Researcher: The target is a DUF3788 domain-containing protein from Bacteroidota, or possibly one domain of it, with the sequence: MDDISVFTDKTIIPDEETLSSGIGDTYPLWNDIKSYVYEHYPKATEEWKYPGAKYGWSFRVKDKKRVIIYLLPRENYFLAAMVFSPKATEMVLESPITDIIKDELRAARPYAEGRGIRIPVKNQKDVKDIKLLIDIKLAH

The starting minibinder is: MEELLYEMINDVFGVILLRGSPTEEQAAFLAEARRLLDSGNASPEEIEAIKRQYERIMRRFANGDDDQ

A model of the two together, with the target as the first chain:
Amino acid sequence: MDDISVFTDKTIIPDEETLSSGIGDTYPLWNDIKSYVYEHYPKATEEWKYPGAKYGWSFRVKDKKRVIIYLLPRENYFLAAMVFSPKATEMVLESPITDIIKDELRAARPYAEGRGIRIPVKNQKDVKDIKLLIDIKLAH
Amino acid sequence: MEELLYEMINDVFGVILLRGSPTEEQAAFLAEARRLLDSGNASPEEIEAIKRQYERIMRRFANGDDDQ
């Protein structure tokens, strides 16, 4: 699969029907993750961004200072992406999260604010770890 | 003023996450933006310079030129 959003038309901001059609059966998983953020941080806001044609539309749930989670739509799935501070990185590595995610986090290049990871979300089993990552992100 | 820096930082994070890793220009932007936020005392010249850096980053990304 290409590493590009399924939503490539910069003149059309995705709506729920378009999103559902694009990410298919993972649409309930996207909503589950988004709802989890709002349940634990009700003051969050959300937005779609189109930084360029190479990657297309991406989505984020944020507060005034930081993005809590980025959701990157793909054809019949999506990526959950997050940036973790050095302290939050330590917490993730000490947590019971799958080693695949820990290994990706260890391998990621650090930059001034921390390091980022991207996690494919294709079925329900992928959501549990993302919720744990959200807990760590919100705590730190 | 701080809101502008946060918004630029969040946009560049988004670009880095879409790429998978930062370019040197993107990493340098984040370091400078953090420095300006931590100082609480960025000059108008410093703010203008980092805005130009941000605009270059986003323009290159929009044009597909950030791999070069």

Modeller: All structures and outcomes here are computed, with binding judged by a prediction model's score for the interface and never measured at the bench.

Researcher: What does D66E do, in the binder's tail?

Modeller: It leaves the score about level. D66 forms a salt bridge with the target's K54, whereas the longer glutamate hydrogen-bonds to the target's Y55. The binder's D67 also loses K54, and its R19 leaves Y55. The tail's salt bridges look dispensable, and the starting sequence remains the working design.

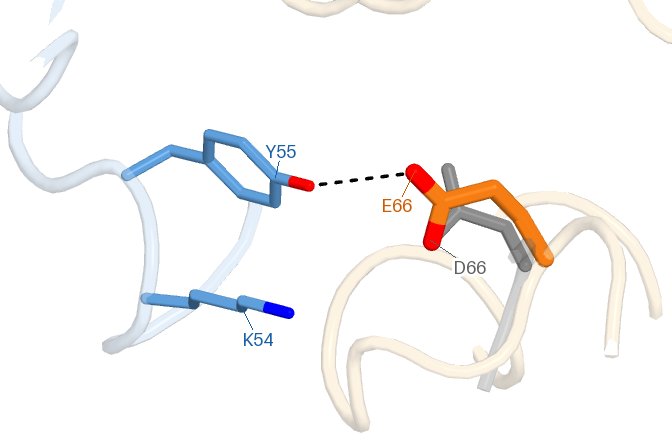
D66E with target K54 and Y55; in all close-ups the old side chain is gray, the new one orange and target residues blue. Here and below, any dashes link polar atoms that lie close in one sampled model; only those that persist from model to model count as bonds in the text.

Researcher: And E24W, in the binder's second helix?

Modeller: The score hardly moves. E24 pairs with R109 on a target loop, and tryptophan gives that up without finding a lasting partner. The binder's R19 again leaves target Y55, and both tail bridges to K54 go. None of these seems essential, but the ring adds nothing, so E24 stays.

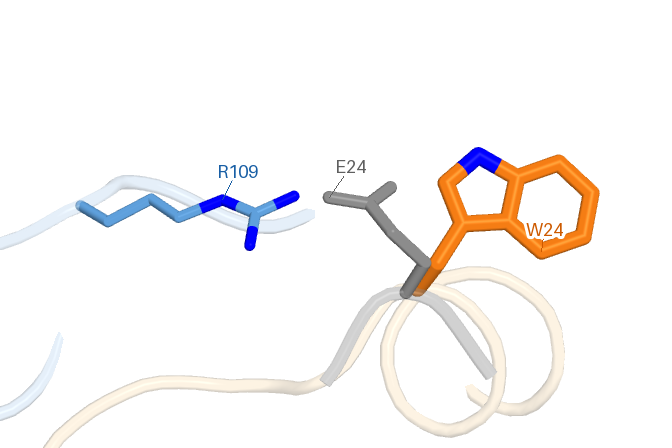
E24W with target R109.

Researcher: What about E24K?

Modeller: This variant also ties with the working design and is not kept. Lysine cannot pair with the target's positive R109, and the binder's R19 and D66 lose their contacts too. Even a charge reversal is tolerated, perhaps because a flexible side chain can turn toward water.

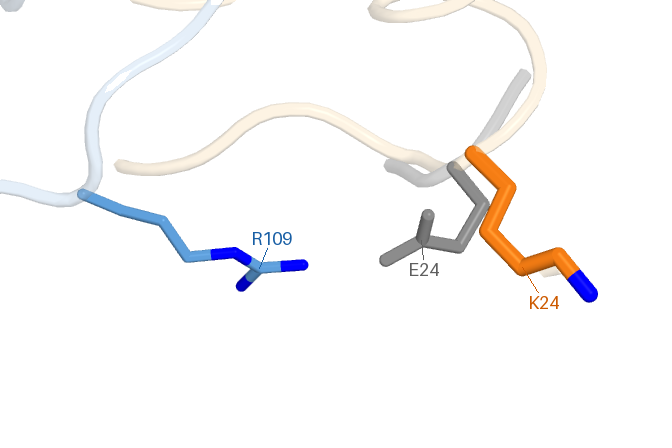
E24K with target R109.

Researcher: How does L18V fare, in the first helix?

Modeller: It makes no real difference by the score. L18 rests against the target's Y55 and L72, and its backbone hydrogen-bonds to R118. The shorter valine keeps Y55 and that bond but no longer reaches L72, and the tail lets go of K54. A smaller hydrophobic group apparently suffices, though L18 is retained.

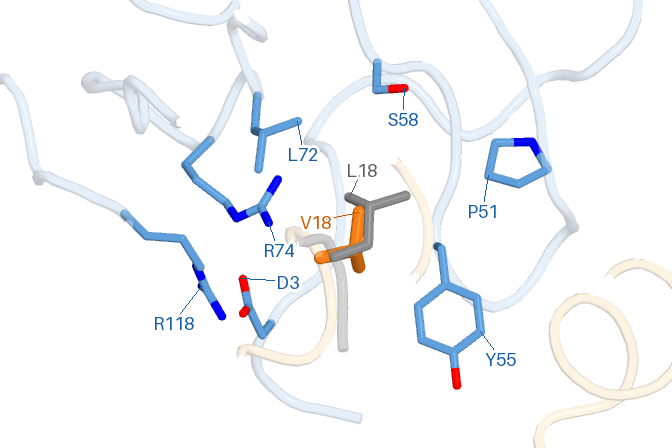
L18V with nearby target residues, including Y55, L72 and R118.

Researcher: What happens with A27V, in the second helix?

Modeller: It is superior by the score and becomes the working design. Alanine makes no persistent contact, while valine just grazes the target's R109 and Y111. The binder's F13 also gains target Y70, and its D67 loses K54. The two extra methyl groups may fill space beside the target loop, although so light a touch only partly explains the gain.

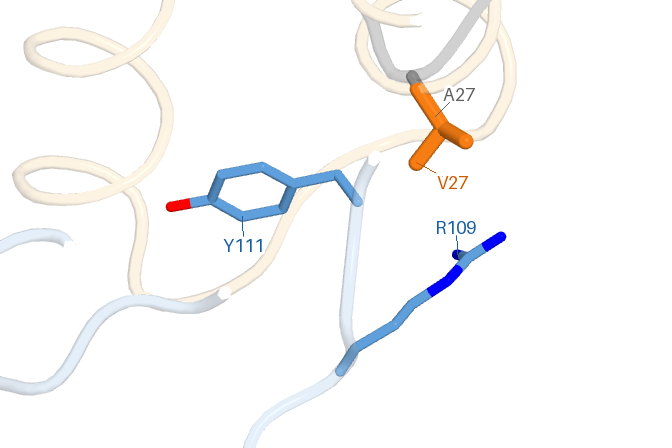
A27V with target R109 and Y111.

Researcher: With V27 in place, what does L17F do?

Modeller: By the score it is superior, so F17 is carried forward. Leucine in the first helix lies against Y70, A81, V83 and G116 on the target's strands, with a backbone hydrogen bond to R118. Phenylalanine keeps all of that and also packs against M82 and R118.

The neighbours shift too. The binder's I9 meets target E113, V15 meets P51, and N10 gains a hydrogen bond to the backbone of V67. Meanwhile the binder's I16 leaves Y111, and L18 loses L72 and its bond to R118. The ring may cover this largely nonpolar patch more fully, but the gain could also come from the helix resettling.

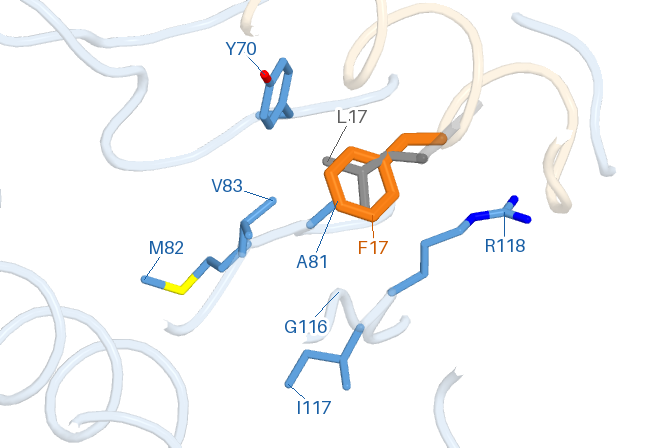
L17F with target residues including Y70, A81, M82, V83, G116 and R118.

Researcher: What about F13D, one helical turn earlier?

Modeller: That variant is inferior by the score and is dropped. F13 nestles among the target's Y70, V83, Y111 and E113. Aspartate hydrogen-bonds to Y111, but it loses Y70 and V83 and puts a negative charge beside E113. The binder's N10 also loses its bonds to the backbone of target K65 and V67, despite new backbone bonds forming nearby. Lost hydrophobic packing and charge repulsion probably outweigh the polar gains.

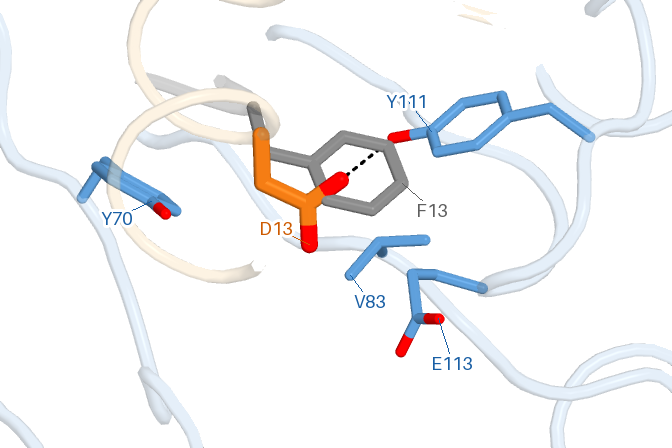
F13D with target Y70, V83, Y111 and E113.

Researcher: And F13L?

Modeller: Leucine is superior to phenylalanine by the score, and it joins the working design. It touches the same target residues, Y70, V83, Y111 and E113, so the contacts alone do not explain the improvement. A smaller, more adaptable side chain may fit more comfortably beside the binder's F17. Taken with the aspartate result, this suggests that the site needs hydrophobic character but not an aromatic ring.

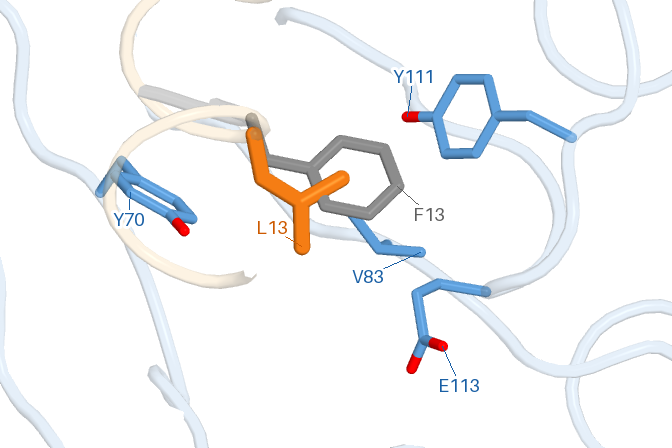
F13L with target Y70, V83, Y111 and E113.

Researcher: How does R19E do, at the end of the first helix?

Modeller: It comes out inferior by the score, so arginine stays. R19 only brushes the target's Y55 and R118. Glutamate sits more firmly against Y55, while the binder's L18 loses target S58. These small changes offer no clear cause, though the charge reversal might disturb how the end of the helix sits.

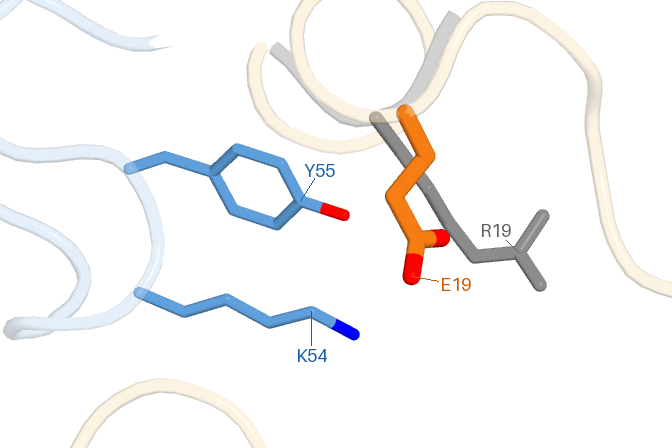
R19E with target K54 and Y55.

Researcher: What does E24R give?

Modeller: The score is essentially unchanged, and E24 remains. Arginine gives up the salt bridge to target R109 and finds no stable replacement. As with tryptophan and lysine, removing that pair costs little, possibly because water competes well for charges at the edge of an interface.

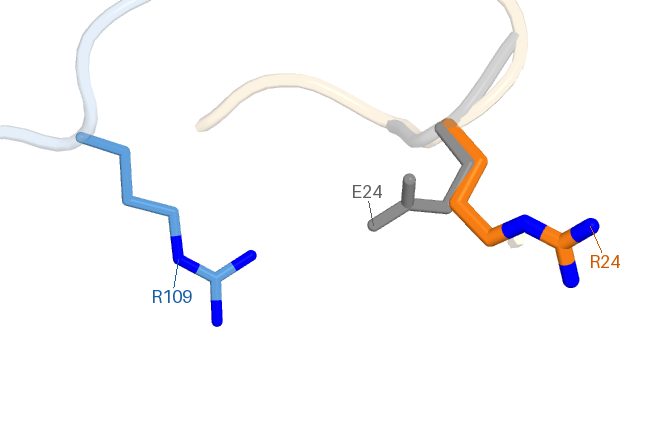
E24R with target R109.

Researcher: What about G14F, in the first helix?

Modeller: The score puts it as inferior to the working design, which keeps glycine. G14 lies in faint contact with the target's R60 and Y70. Phenylalanine presses against K49, S58, Y70 and L72, and the binder's E7 gains a salt bridge to R60. However, the binder's D11 loses its bridge to K49, and L18 loses S58. Glycine probably lets the helix lie close to the sheet, and a bulky ring may make its new contacts at the expense of that fit.

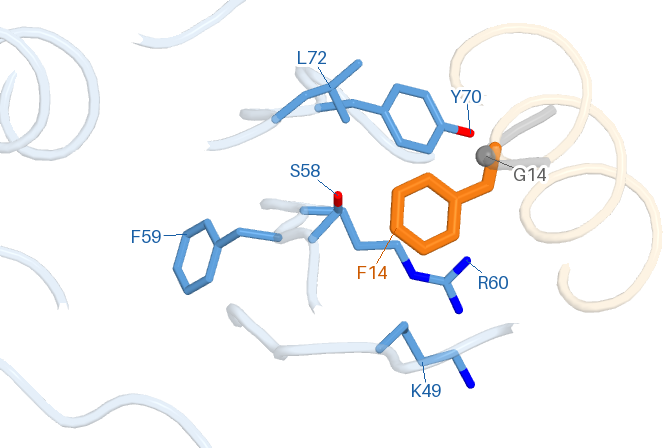
G14F with target residues including K49, S58, R60, Y70 and L72.

Researcher: And Q53S, in the third helix?

Modeller: It is neutral by the score and is not adopted. Neither glutamine nor serine has a sustained contact with the target, so this polar swap has little to act on at the interface.

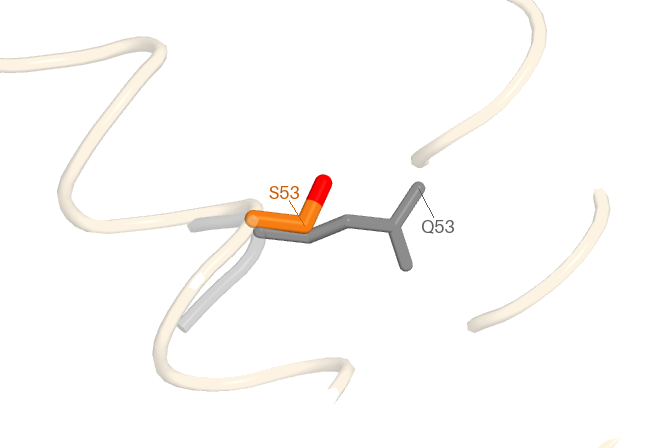
Q53S, with no target residue close enough to be drawn.

Researcher: How does L18M compare?

Modeller: The two are on a par by the score. In the working design, L18 now lies against the target's P51, Y55 and S58, and methionine does likewise. The binder's Y6 gains target R66 and its D66 hydrogen-bonds to Y55, with no evident benefit. Like valine earlier, methionine suggests that this position accepts various hydrophobic shapes. Leucine stays.

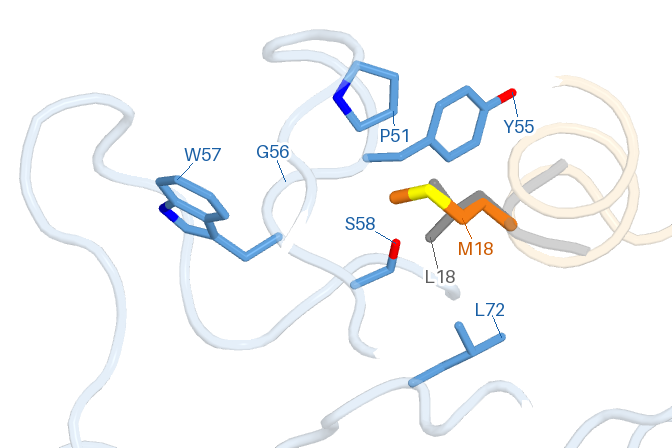
L18M with target residues including P51, Y55 and S58.

Researcher: What does F61Y do, in the third helix?

Modeller: Tyrosine is inferior by the score, and F61 is kept. Phenylalanine covers the target's P51 and Y55, whereas tyrosine holds only Y55. The binder's L18 loses target S58 and V27 loses Y111, although P22 gains a backbone bond to R109. The added hydroxyl finds no hydrogen-bond partner on the target, and it may nudge the ring off the nonpolar proline.

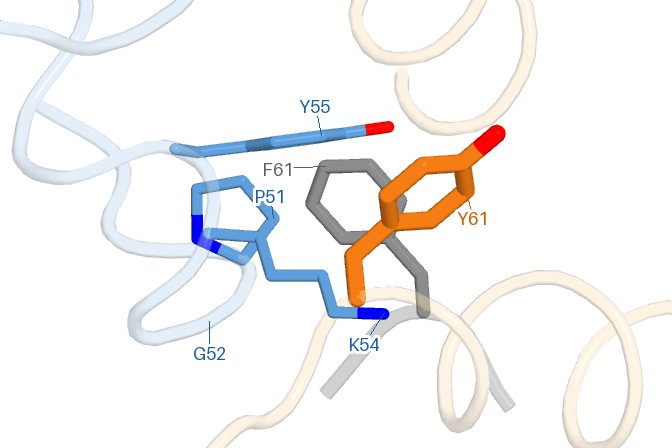
F61Y with target P51, G52, K54 and Y55.

Researcher: What about F17L, restoring the original residue?

Modeller: It scores about the same, so F17 remains. Leucine keeps the target's Y70, A81, V83 and G116 and the backbone bond to R118, but loses the packing against M82 and R118. The binder's L18 regains its bond to R118, while E2 loses K65, N10 its bond to V67, and V27 its contact with Y111.

This qualifies the earlier result. Phenylalanine helps when binder position 13 is also phenylalanine, yet has no clear advantage beside L13, so the benefits of the two substitutions may overlap.

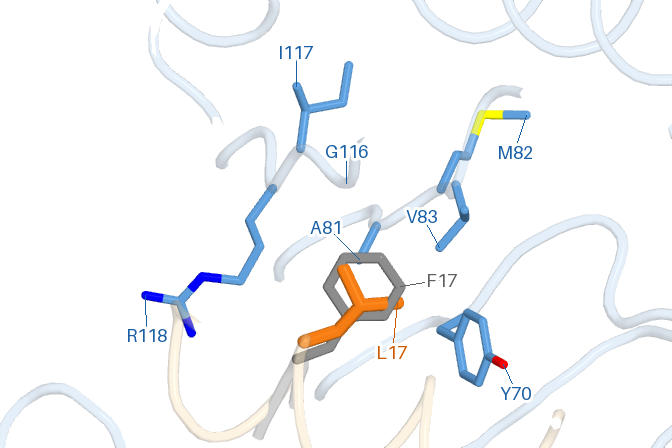
F17L with target residues including Y70, A81, M82, V83, G116 and R118.

Researcher: And E7D, early in the first helix?

Modeller: There is no appreciable change in the score, and it is not taken up. E7 only skims the target's K49. The shorter aspartate forms a salt bridge with K62, while the binder's E2 loses its bridge to K65. One peripheral charge pair seems simply to replace another.

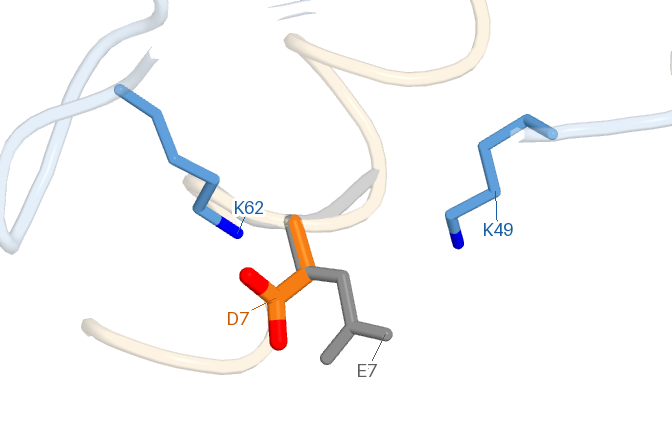
E7D with target K49 and K62.

Researcher: Which design is best overall?

Modeller: It is the one carrying F13L+L17F+A27V, which is far superior to the start by the score and has a confidently predicted interface. Its sequence is: MEELLYEMINDVLGVIFLRGSPTEEQVAFLAEARRLLDSGNASPEEIEAIKRQYERIMRRFANGDDDQ

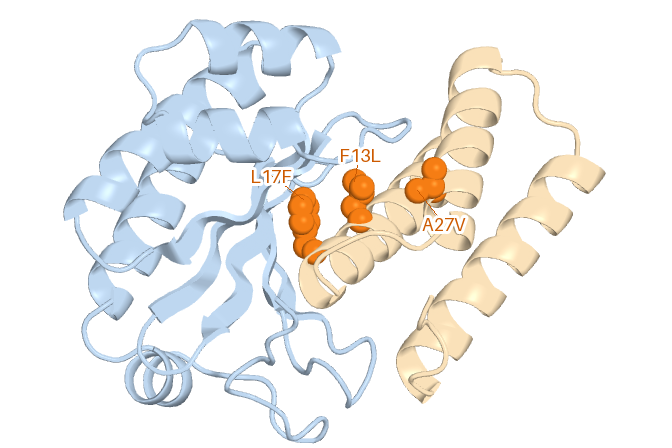
The whole final complex, with the target pale blue, the binder pale orange and the side chains that differ from the start as orange spheres.

Researcher: What does this target want from a binder?

Modeller: The predictions favor a helix lying close to the target's sheet, with hydrophobic side chains at binder positions 13 and 17 covering target Y70, A81 and V83. Leucine does best of those tried at 13, and alongside it either phenylalanine or leucine serves at 17. Between them, position 14 does better as glycine than with a bulky ring.

On one flank, the predictions favor valine at 27, which joins the binder's I16 and L30 around target Y111. On the other, they favor phenylalanine at 61 and accept several hydrophobic residues at 18, by target P51 and Y55. The modelled interface also retains hydrogen bonds from the binder's N10 to the target backbone, and salt bridges from D11 to K49 and R60 and from R34 to E113, though none of these binder residues is varied.

The changes to avoid for predicted binding are an acidic residue at 13 or 19, a large side chain at 14 and a hydroxyl on the ring at 61. The substitutions at the outlying charged positions 7, 24 and 66 matter little, so the predictions favor well-fitted hydrophobic packing over adjustments to the salt bridges at the rim.